The surface this binder covers is a stretch of helices on small ribosomal subunit protein bS20 from Candidatus Doudnabacteria, where hydrophobic side chains lie among polar and charged ones. The binder is a nanobody, and both chains are numbered sequentially. Every structure and binding outcome here is predicted, and none is measured.

Target sequence: MPNTKSAIKAARQNLKRRVANLKTLDGVRKTAKQVRKFAASGDKTEALKALSAAFAALDKAAKKNVIHRNNASRHKSRLTKLVDKTK

Starting nanobody: QVQLQESGGGSVQAGGSLRLSCVASGSISSFSLVDWYRQAPGKQRELVAGILRGGSTLYGDFVKGRFTISRDNAKNTVYLQMDSLKPEDTAVYYCAALGELSPDRAADYWGHGTQVTVSS

Backbone model:
Amino acid sequence: MPNTKSAIKAARQNLKRRVANLKTLDGVRKTAKQVRKFAASGDKTEALKALSAAFAALDKAAKKNVIHRNNASRHKSRLTKLVDKTK
Amino acid sequence: QVQLQESGGGSVQAGGSLRLSCVASGSISSFSLVDWYRQAPGKQRELVAGILRGGSTLYGDFVKGRFTISRDNAKNTVYLQMDSLKPEDTAVYYCAALGELSPDRAADYWGHGTQVTVSS
């Protein structure tokens, strides 16, 4: 029978980690949405500003190991190409 | 692999100018983005400037027209011209590049950094 104190501590730590991960992923989703919004409307100036924010969110997520660094680089590449093509 | 080499850092007085260079071992035009970041002691790394493959540029809000990023494909180099330097610009400046390895894979490359010190 597992140690009840150890199991409760692990469950609390797991919950804290999940909440922090969700907040970090939400930051990535929100900033990426802004990039796509401005690119779709042809506002390249605002798309470039939003791209800067998305990079910060992706780098933060990778630094915290919420996403793999290769995943962050792939997202950066897709968003950068989208903005580069915006006219 | 891809290597990035920064140069041009140093010490200047406030109001002075410096030009940083970032030379890539591969073709600089193959990157989706080449950019400059900076990090002062105890502070988070922040974007200074970037240049996209298509030539569009972006700048951090703090730049306020004082810095200019440019690219010379023939020399395989990206430059950061920094004018009207302030003591708060003191930091290590890093060159970074975003390369596409395949349609579904990308990589972030970073230089070693070059120190910029602005004295009042």
């Amino acid at each position: 029978m597992p140690n009840t104190k150890s199991a409760i501590k692990a469950a609390r730590q797991n919950l804290k980690r999940r909440v922090a991960n969700l907040k970090t992923l939400d930051g990535v989703r929100k900033t990426a949405k802004q990039v796509r919004k401005f690119a779709a409307s042809g506002d390249k100036t605002e798309a470039l500003k939003a791209l800067s924010a998305a990079f910060a969110a992706l780098d933060k997520a990778a630094k915290k190991n919420v996403i793999h660094r290769n995943n962050a680089s792939r997202h950066k590449s897709r968003l950068t190409k989208l903005v580069d093509k915006t006219k | 692999q891809v290597q990035l080499q920064e140069s041009g850092g140093g010490s200047v007085q406030a109001g002075g100018s410096l030009r940083l260079s970032c030379v890539a071992s591969g073709s600089i035009s193959s990157f989706s983005l080449v950019d400059w970041y900076r990090q002062a002691p105890g502070k988070q790394r922040e974007l200074v400037a970037g240049i996209l493959r298509g030539g569009s540029t972006l700048y951090g809000d703090f730049v306020k027209g004082r810095f200019t990023i440019s690219r010379d494909n023939a020399k395989n180099t990206v430059y950061l011209q920094m004018d009207s330097l302030k003591p708060e610009d003191t930091a290590v400046y890093y060159c970074a590049a975003l390369g596409e390895l395949s349609p579904d894979r990308a990589a972030d490359y970073w230089g070693h950094g070059t120190q910029v010190t602005v004295s009042s």

Each variant is compared with the reference, the best design so far, and all mutations are in the binder.

Problem. D108 in CDR3 forms a salt bridge with target K76 and a backbone hydrogen bond to S73, close to the like-charged D59. Briefly: what does D to A at position 108 do to binding?

Solution. It impairs predicted binding, and no reliable pose emerges. Alanine is probably too short to engage target K76.

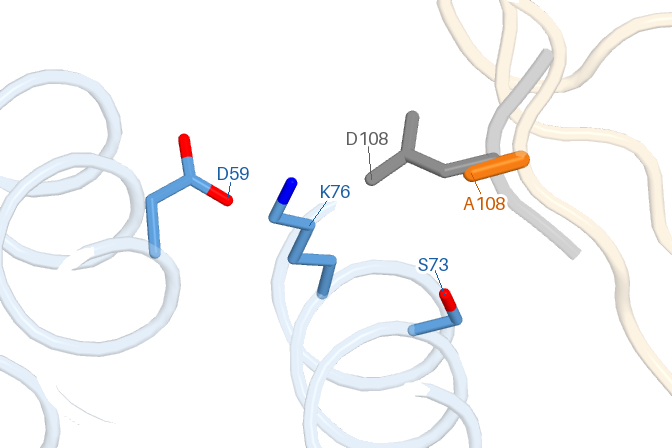
D to A at position 108, laid onto the earlier pose near target D59, S73 and K76, with the old side chain gray, the new one orange and target residues blue. Only one of the repeated predictions is pictured each time, with dashes for its possible hydrogen bonds; the description keeps to bonds found in a majority of the models.

Problem. Tell me whether D to E at position 108, the same neighbor of target K76, leaves binding better or worse.

Solution. Better, as predicted, and this becomes the reference. Glutamate keeps the salt bridge, hydrogen-bonds to target S73 and now also packs against K76, though D59 remains close. Binder L58 gains target L51. The extra reach likely helps.

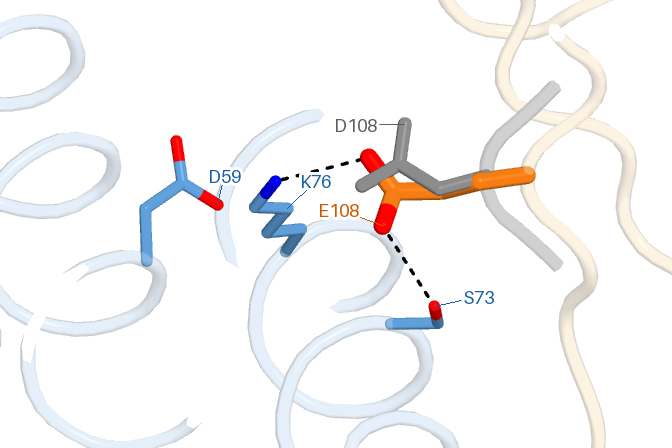
D to E at position 108, with target D59, S73 and K76.

Problem. L52 in CDR2 nestles against target L48, T80, V83 and D84. Would L to T at position 52 hurt binding?

Solution. Yes, it is predicted to hurt. Threonine keeps target T80 and D84, adding a hydrogen bond to the latter, but loses L48 and V83. The new bond apparently cannot replace that hydrophobic contact.

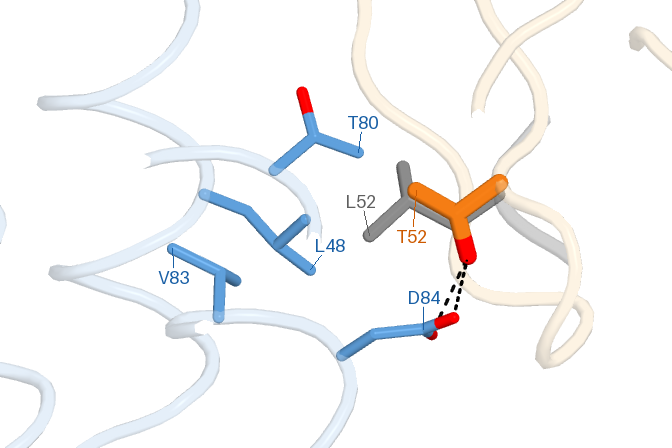
L to T at position 52, with target L48, T80, V83 and D84.

Problem. Binder L58 rests on target L48 and L51, and binder D104 pairs with target R78. Is L to N at position 58 with D to G at position 104 beneficial, detrimental or neutral?

Solution. Strongly detrimental in the prediction, with no dependable pose. A hydrophobic side chain and a salt bridge go together, so neither loss can be blamed alone.

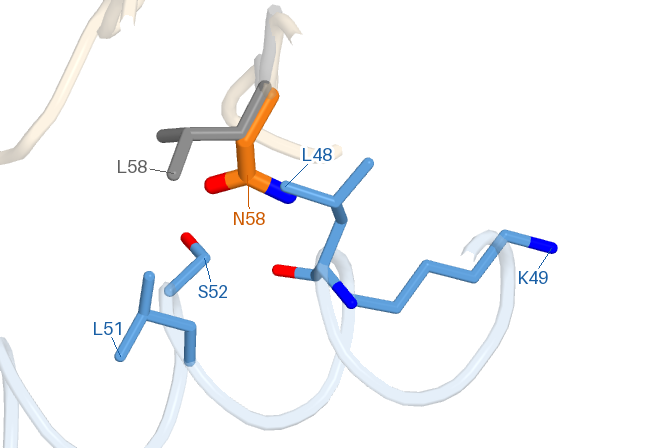
L to N at position 58, laid onto the earlier pose near target L48, K49, L51 and S52.

Problem. Binder E108 touches target S73 and K76 and lies near D59. Briefly: how does E to H at position 108 affect binding?

Solution. It improves predicted binding and is carried forward. Histidine packs against target K76 without the salt bridge or the S73 bond. Binder Y59 gains a backbone hydrogen bond to target S52, while binder L47 and L58 lose target S52 and L48, respectively. Reaching K76 without putting a negative charge near D59 may be the advantage.

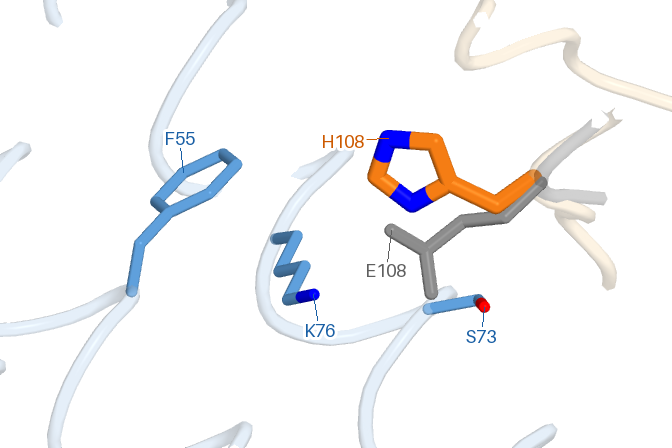
E to H at position 108, with target F55, S73 and K76.

Problem. Binder S56 hydrogen-bonds to target K44 and touches L48, while binder E100 forms a salt bridge with target K81. Tell me whether S to G at position 56 with E to P at position 100 is better or worse.

Solution. Far worse, by prediction. The binder adopts another pose, where G56 grazes target I8 and P100 holds no steady contact. Losing two polar anchors could explain this, but their shares are unknown.

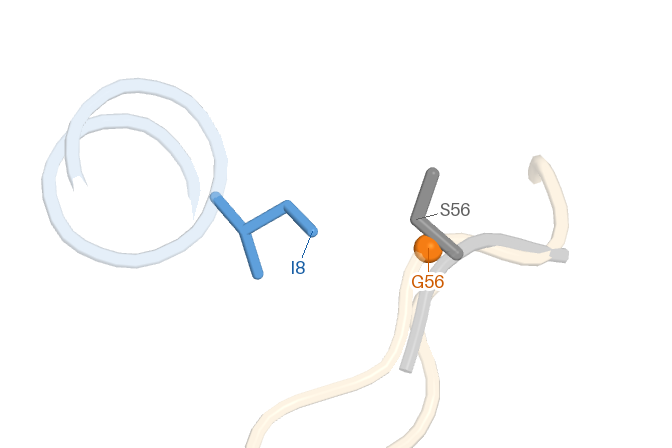
S to G at position 56 near target I8, with the old binder laid onto the new pose.

Problem. Binder L52 still lies against target L48, T80, V83 and D84. Would L to K at position 52 hurt?

Solution. Yes, predicted binding falls sharply, and no convincing pose is found. Although target D84 offers an opposite charge, lysine probably suits L48 and V83 poorly. As with threonine, the site seems to prefer a hydrophobic side chain.

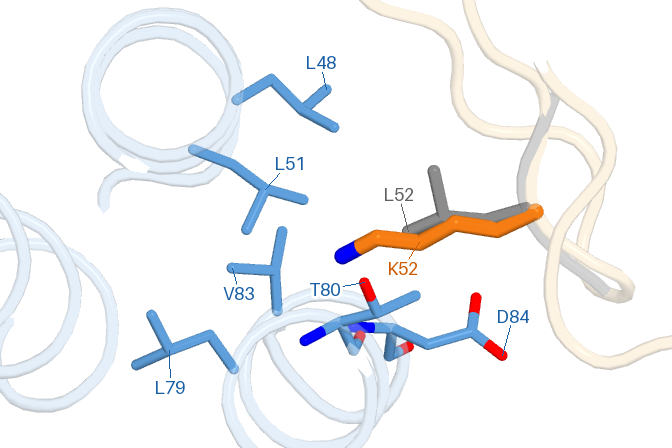
L to K at position 52, laid onto the earlier pose near target L48, T80, V83 and D84.

Problem. Binder L33 contacts target F55, and binder L98 lies on target K76 and S77. Choose a label for L to V at position 33 with L to N at position 98: beneficial, detrimental or neutral.

Solution. Detrimental, by a large predicted margin. Valine keeps target F55, but asparagine trades its packing for a hydrogen bond to the S73 backbone. Binder H108 also loses target K76, and binder D104 loses R78. The contacts cast suspicion on position 98, though neither mutation is tested alone.

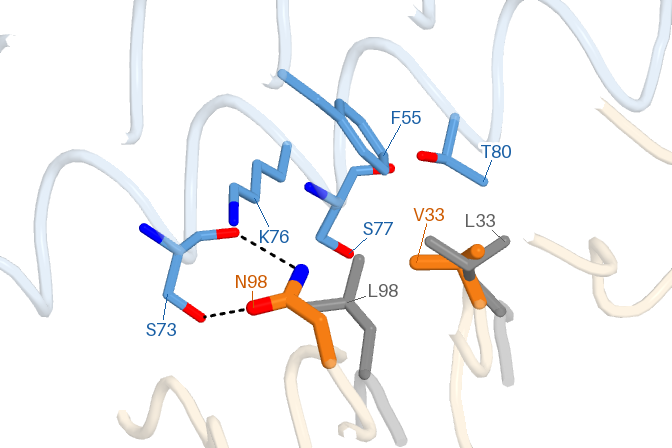
L to V at position 33 and L to N at position 98, with target F55, S73, K76, S77 and T80.

Problem. Neither L101 nor R105 in CDR3 touches the target steadily. Briefly: what do L to P at position 101 and R to G at position 105 do together?

Solution. They improve predicted binding, and both enter the reference. P101 brushes target R74, G105 brushes N70, S73 and R74, and binder D104 loses its salt bridge with target R78. These faint contacts do not explain the gain. A reshaped loop or one less positive charge near a basic surface might.

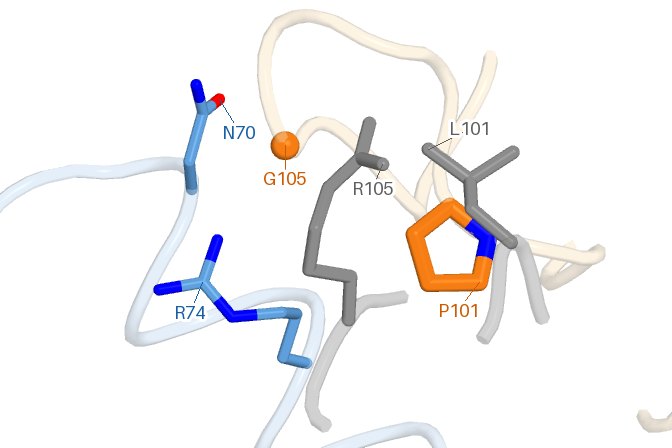
L to P at position 101 and R to G at position 105 near target N70 and R74, with the old binder laid onto the new pose.

Problem. Binder L58 now sits against target L51 and S52. Tell me whether L to Y at position 58 makes binding better or worse.

Solution. Much worse in the prediction, with no trustworthy pose. The site may need leucine's particular size and nonpolar character, which neither tyrosine nor the earlier asparagine supplies.

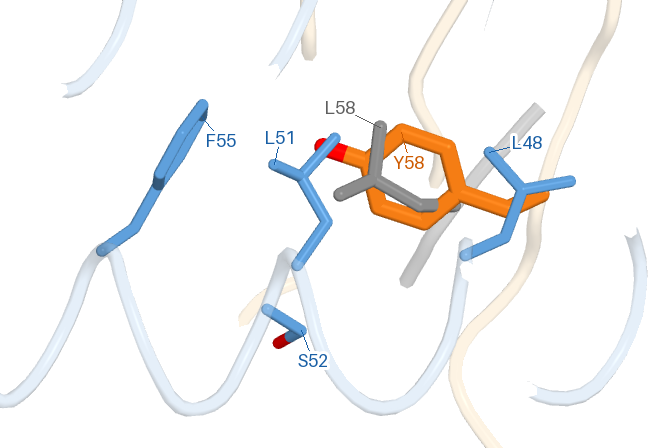
L to Y at position 58, with target L48, L51, S52 and F55.

Problem. Binder E100 pairs with target K81. Would E to K at position 100 hurt?

Solution. Yes, weaker binding is expected. Lysine makes no lasting target contact, likely because it replaces an attraction to K81 with a like charge.

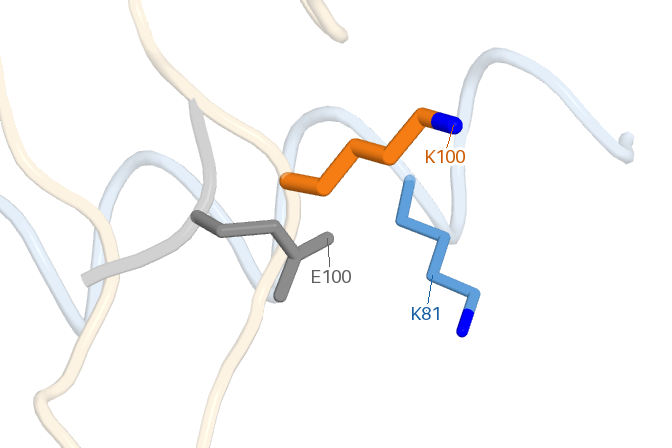
E to K at position 100, with target K81.

Problem. S32 in CDR1 leans on target K81. Is S to A at position 32 beneficial, detrimental or neutral?

Solution. Neutral in the prediction, so serine stays. Alanine lightly touches target S77, T80 and K81, and binder E100 adds packing against K81. The hydroxyl seems dispensable.

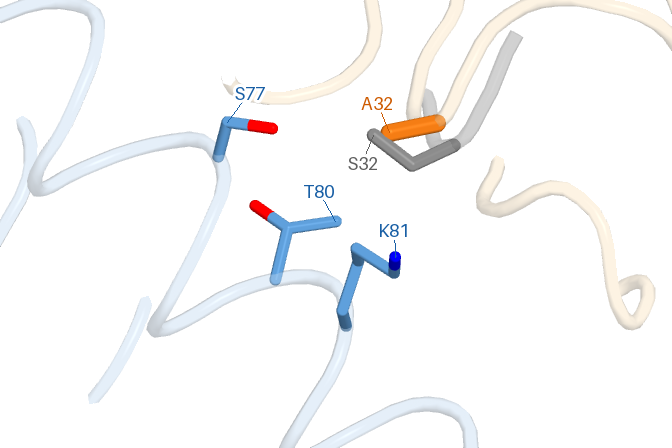
S to A at position 32, with target S77, T80 and K81.

Problem. Binder A107 packs against target S73 and makes a backbone hydrogen bond to it. Briefly: what does A to Y at position 107 do?

Solution. It impairs predicted binding. Tyrosine reaches target S73, R74 and S77, but the hydrogen bond disappears. The ring may hold the loop's backbone away from the helix.

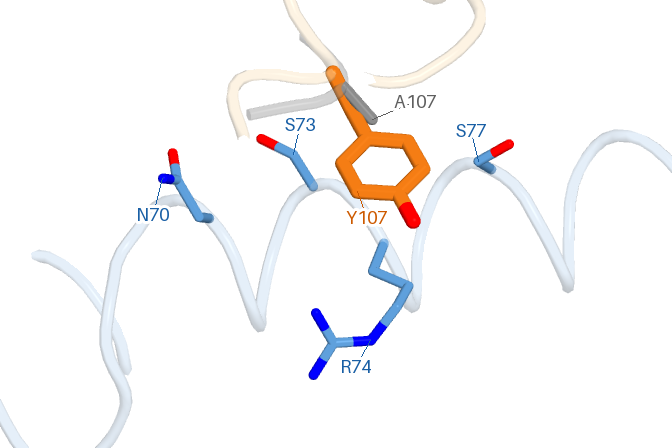
A to Y at position 107, with target N70, S73, R74 and S77.

Problem. Binder G105 skims target N70, S73 and R74. Tell me whether G to L at position 105 is better or worse.

Solution. Neither; predicted binding is about equal, and glycine stays. Leucine finds no steady contact, while binder E100 swaps its salt bridge for packing on target K81 and S77 and a hydrogen bond to S77. Glycine itself appears unnecessary here.

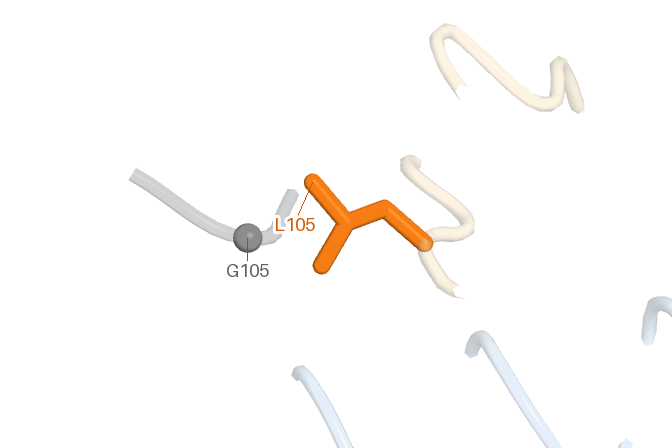
G to L at position 105, with the old binder laid onto the new pose.

Problem. Binder T57 only grazes target L48, and binder G105 lightly meets target N70, S73 and R74. Would T to F at position 57 with G to R at position 105 hurt?

Solution. Yes, a large loss is predicted, with no reliable pose. Restoring arginine near target R74 may be unfavorable, but earlier references bind with it in the models, and phenylalanine could also be responsible.

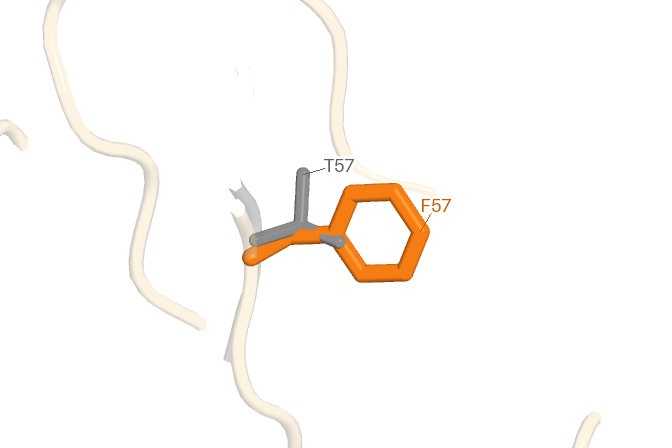
T to F at position 57, laid onto the earlier pose.

Problem. Binder G99 just reaches target S77, and binder E100 pairs with target K81. Label G to Q at position 99 with E to S at position 100: beneficial, detrimental or neutral?

Solution. Strongly detrimental, as modelled, with no settled pose. Serine cannot form the salt bridge and glutamine may strain the loop, but the two effects cannot be separated.

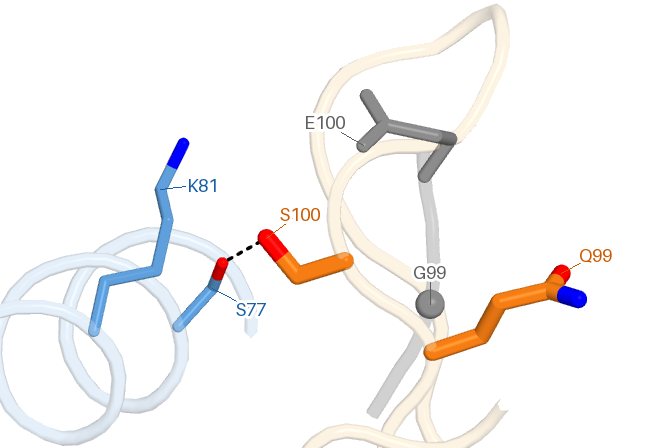
G to Q at position 99 and E to S at position 100, with target S77 and K81.

Problem. Binder T57 makes only glancing contact with target L48. Briefly: what does T to K at position 57 do?

Solution. It has no appreciable predicted effect, and threonine stays. Lysine likewise grazes target L48, suggesting that this side chain contributes little to the interface.

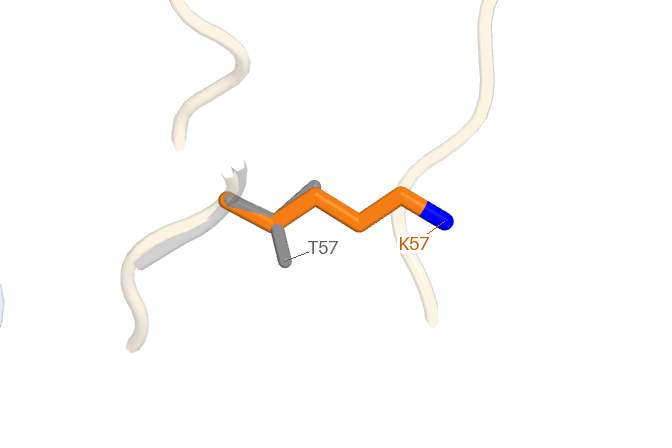
T to K at position 57.

The best design carries L to P at position 101, R to G at position 105 and D to H at position 108. Its predicted binding is far better than the starting nanobody's, and its modelled interface is confident.

Final sequence: QVQLQESGGGSVQAGGSLRLSCVASGSISSFSLVDWYRQAPGKQRELVAGILRGGSTLYGDFVKGRFTISRDNAKNTVYLQMDSLKPEDTAVYYCAALGEPSPDGAAHYWGHGTQVTVSS

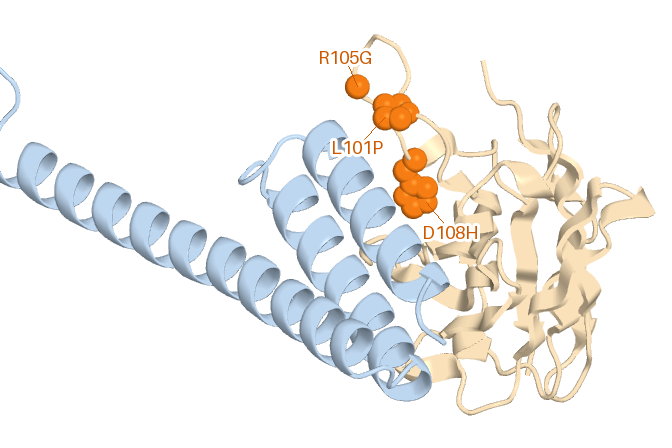
The final complex, with the target pale blue, the binder pale orange and side chains that differ from the start as orange spheres.

The predictions favor a binder that covers the target's hydrophobic patches with leucines: position 52 against L48 and V83, position 58 against L51, and positions 33, 47 and 98 around F55. The evidence is most direct at positions 52 and 58. Around these, they favor glutamate at position 100 facing target K81, histidine at position 108 against K76, and a small residue at position 107 that preserves the backbone bond to S73. Proline at position 101 and glycine at position 105 help as a pair. Binder Y37 and S56 add modelled hydrogen bonds, the former to target D59 and K76 and the latter to K44, though neither is tested alone.

Binder positions 32, 57 and 105 tolerate some change. The predictions disfavor polar or charged residues at position 52, tyrosine at positions 58 and 107, lysine at position 100 and alanine at position 108.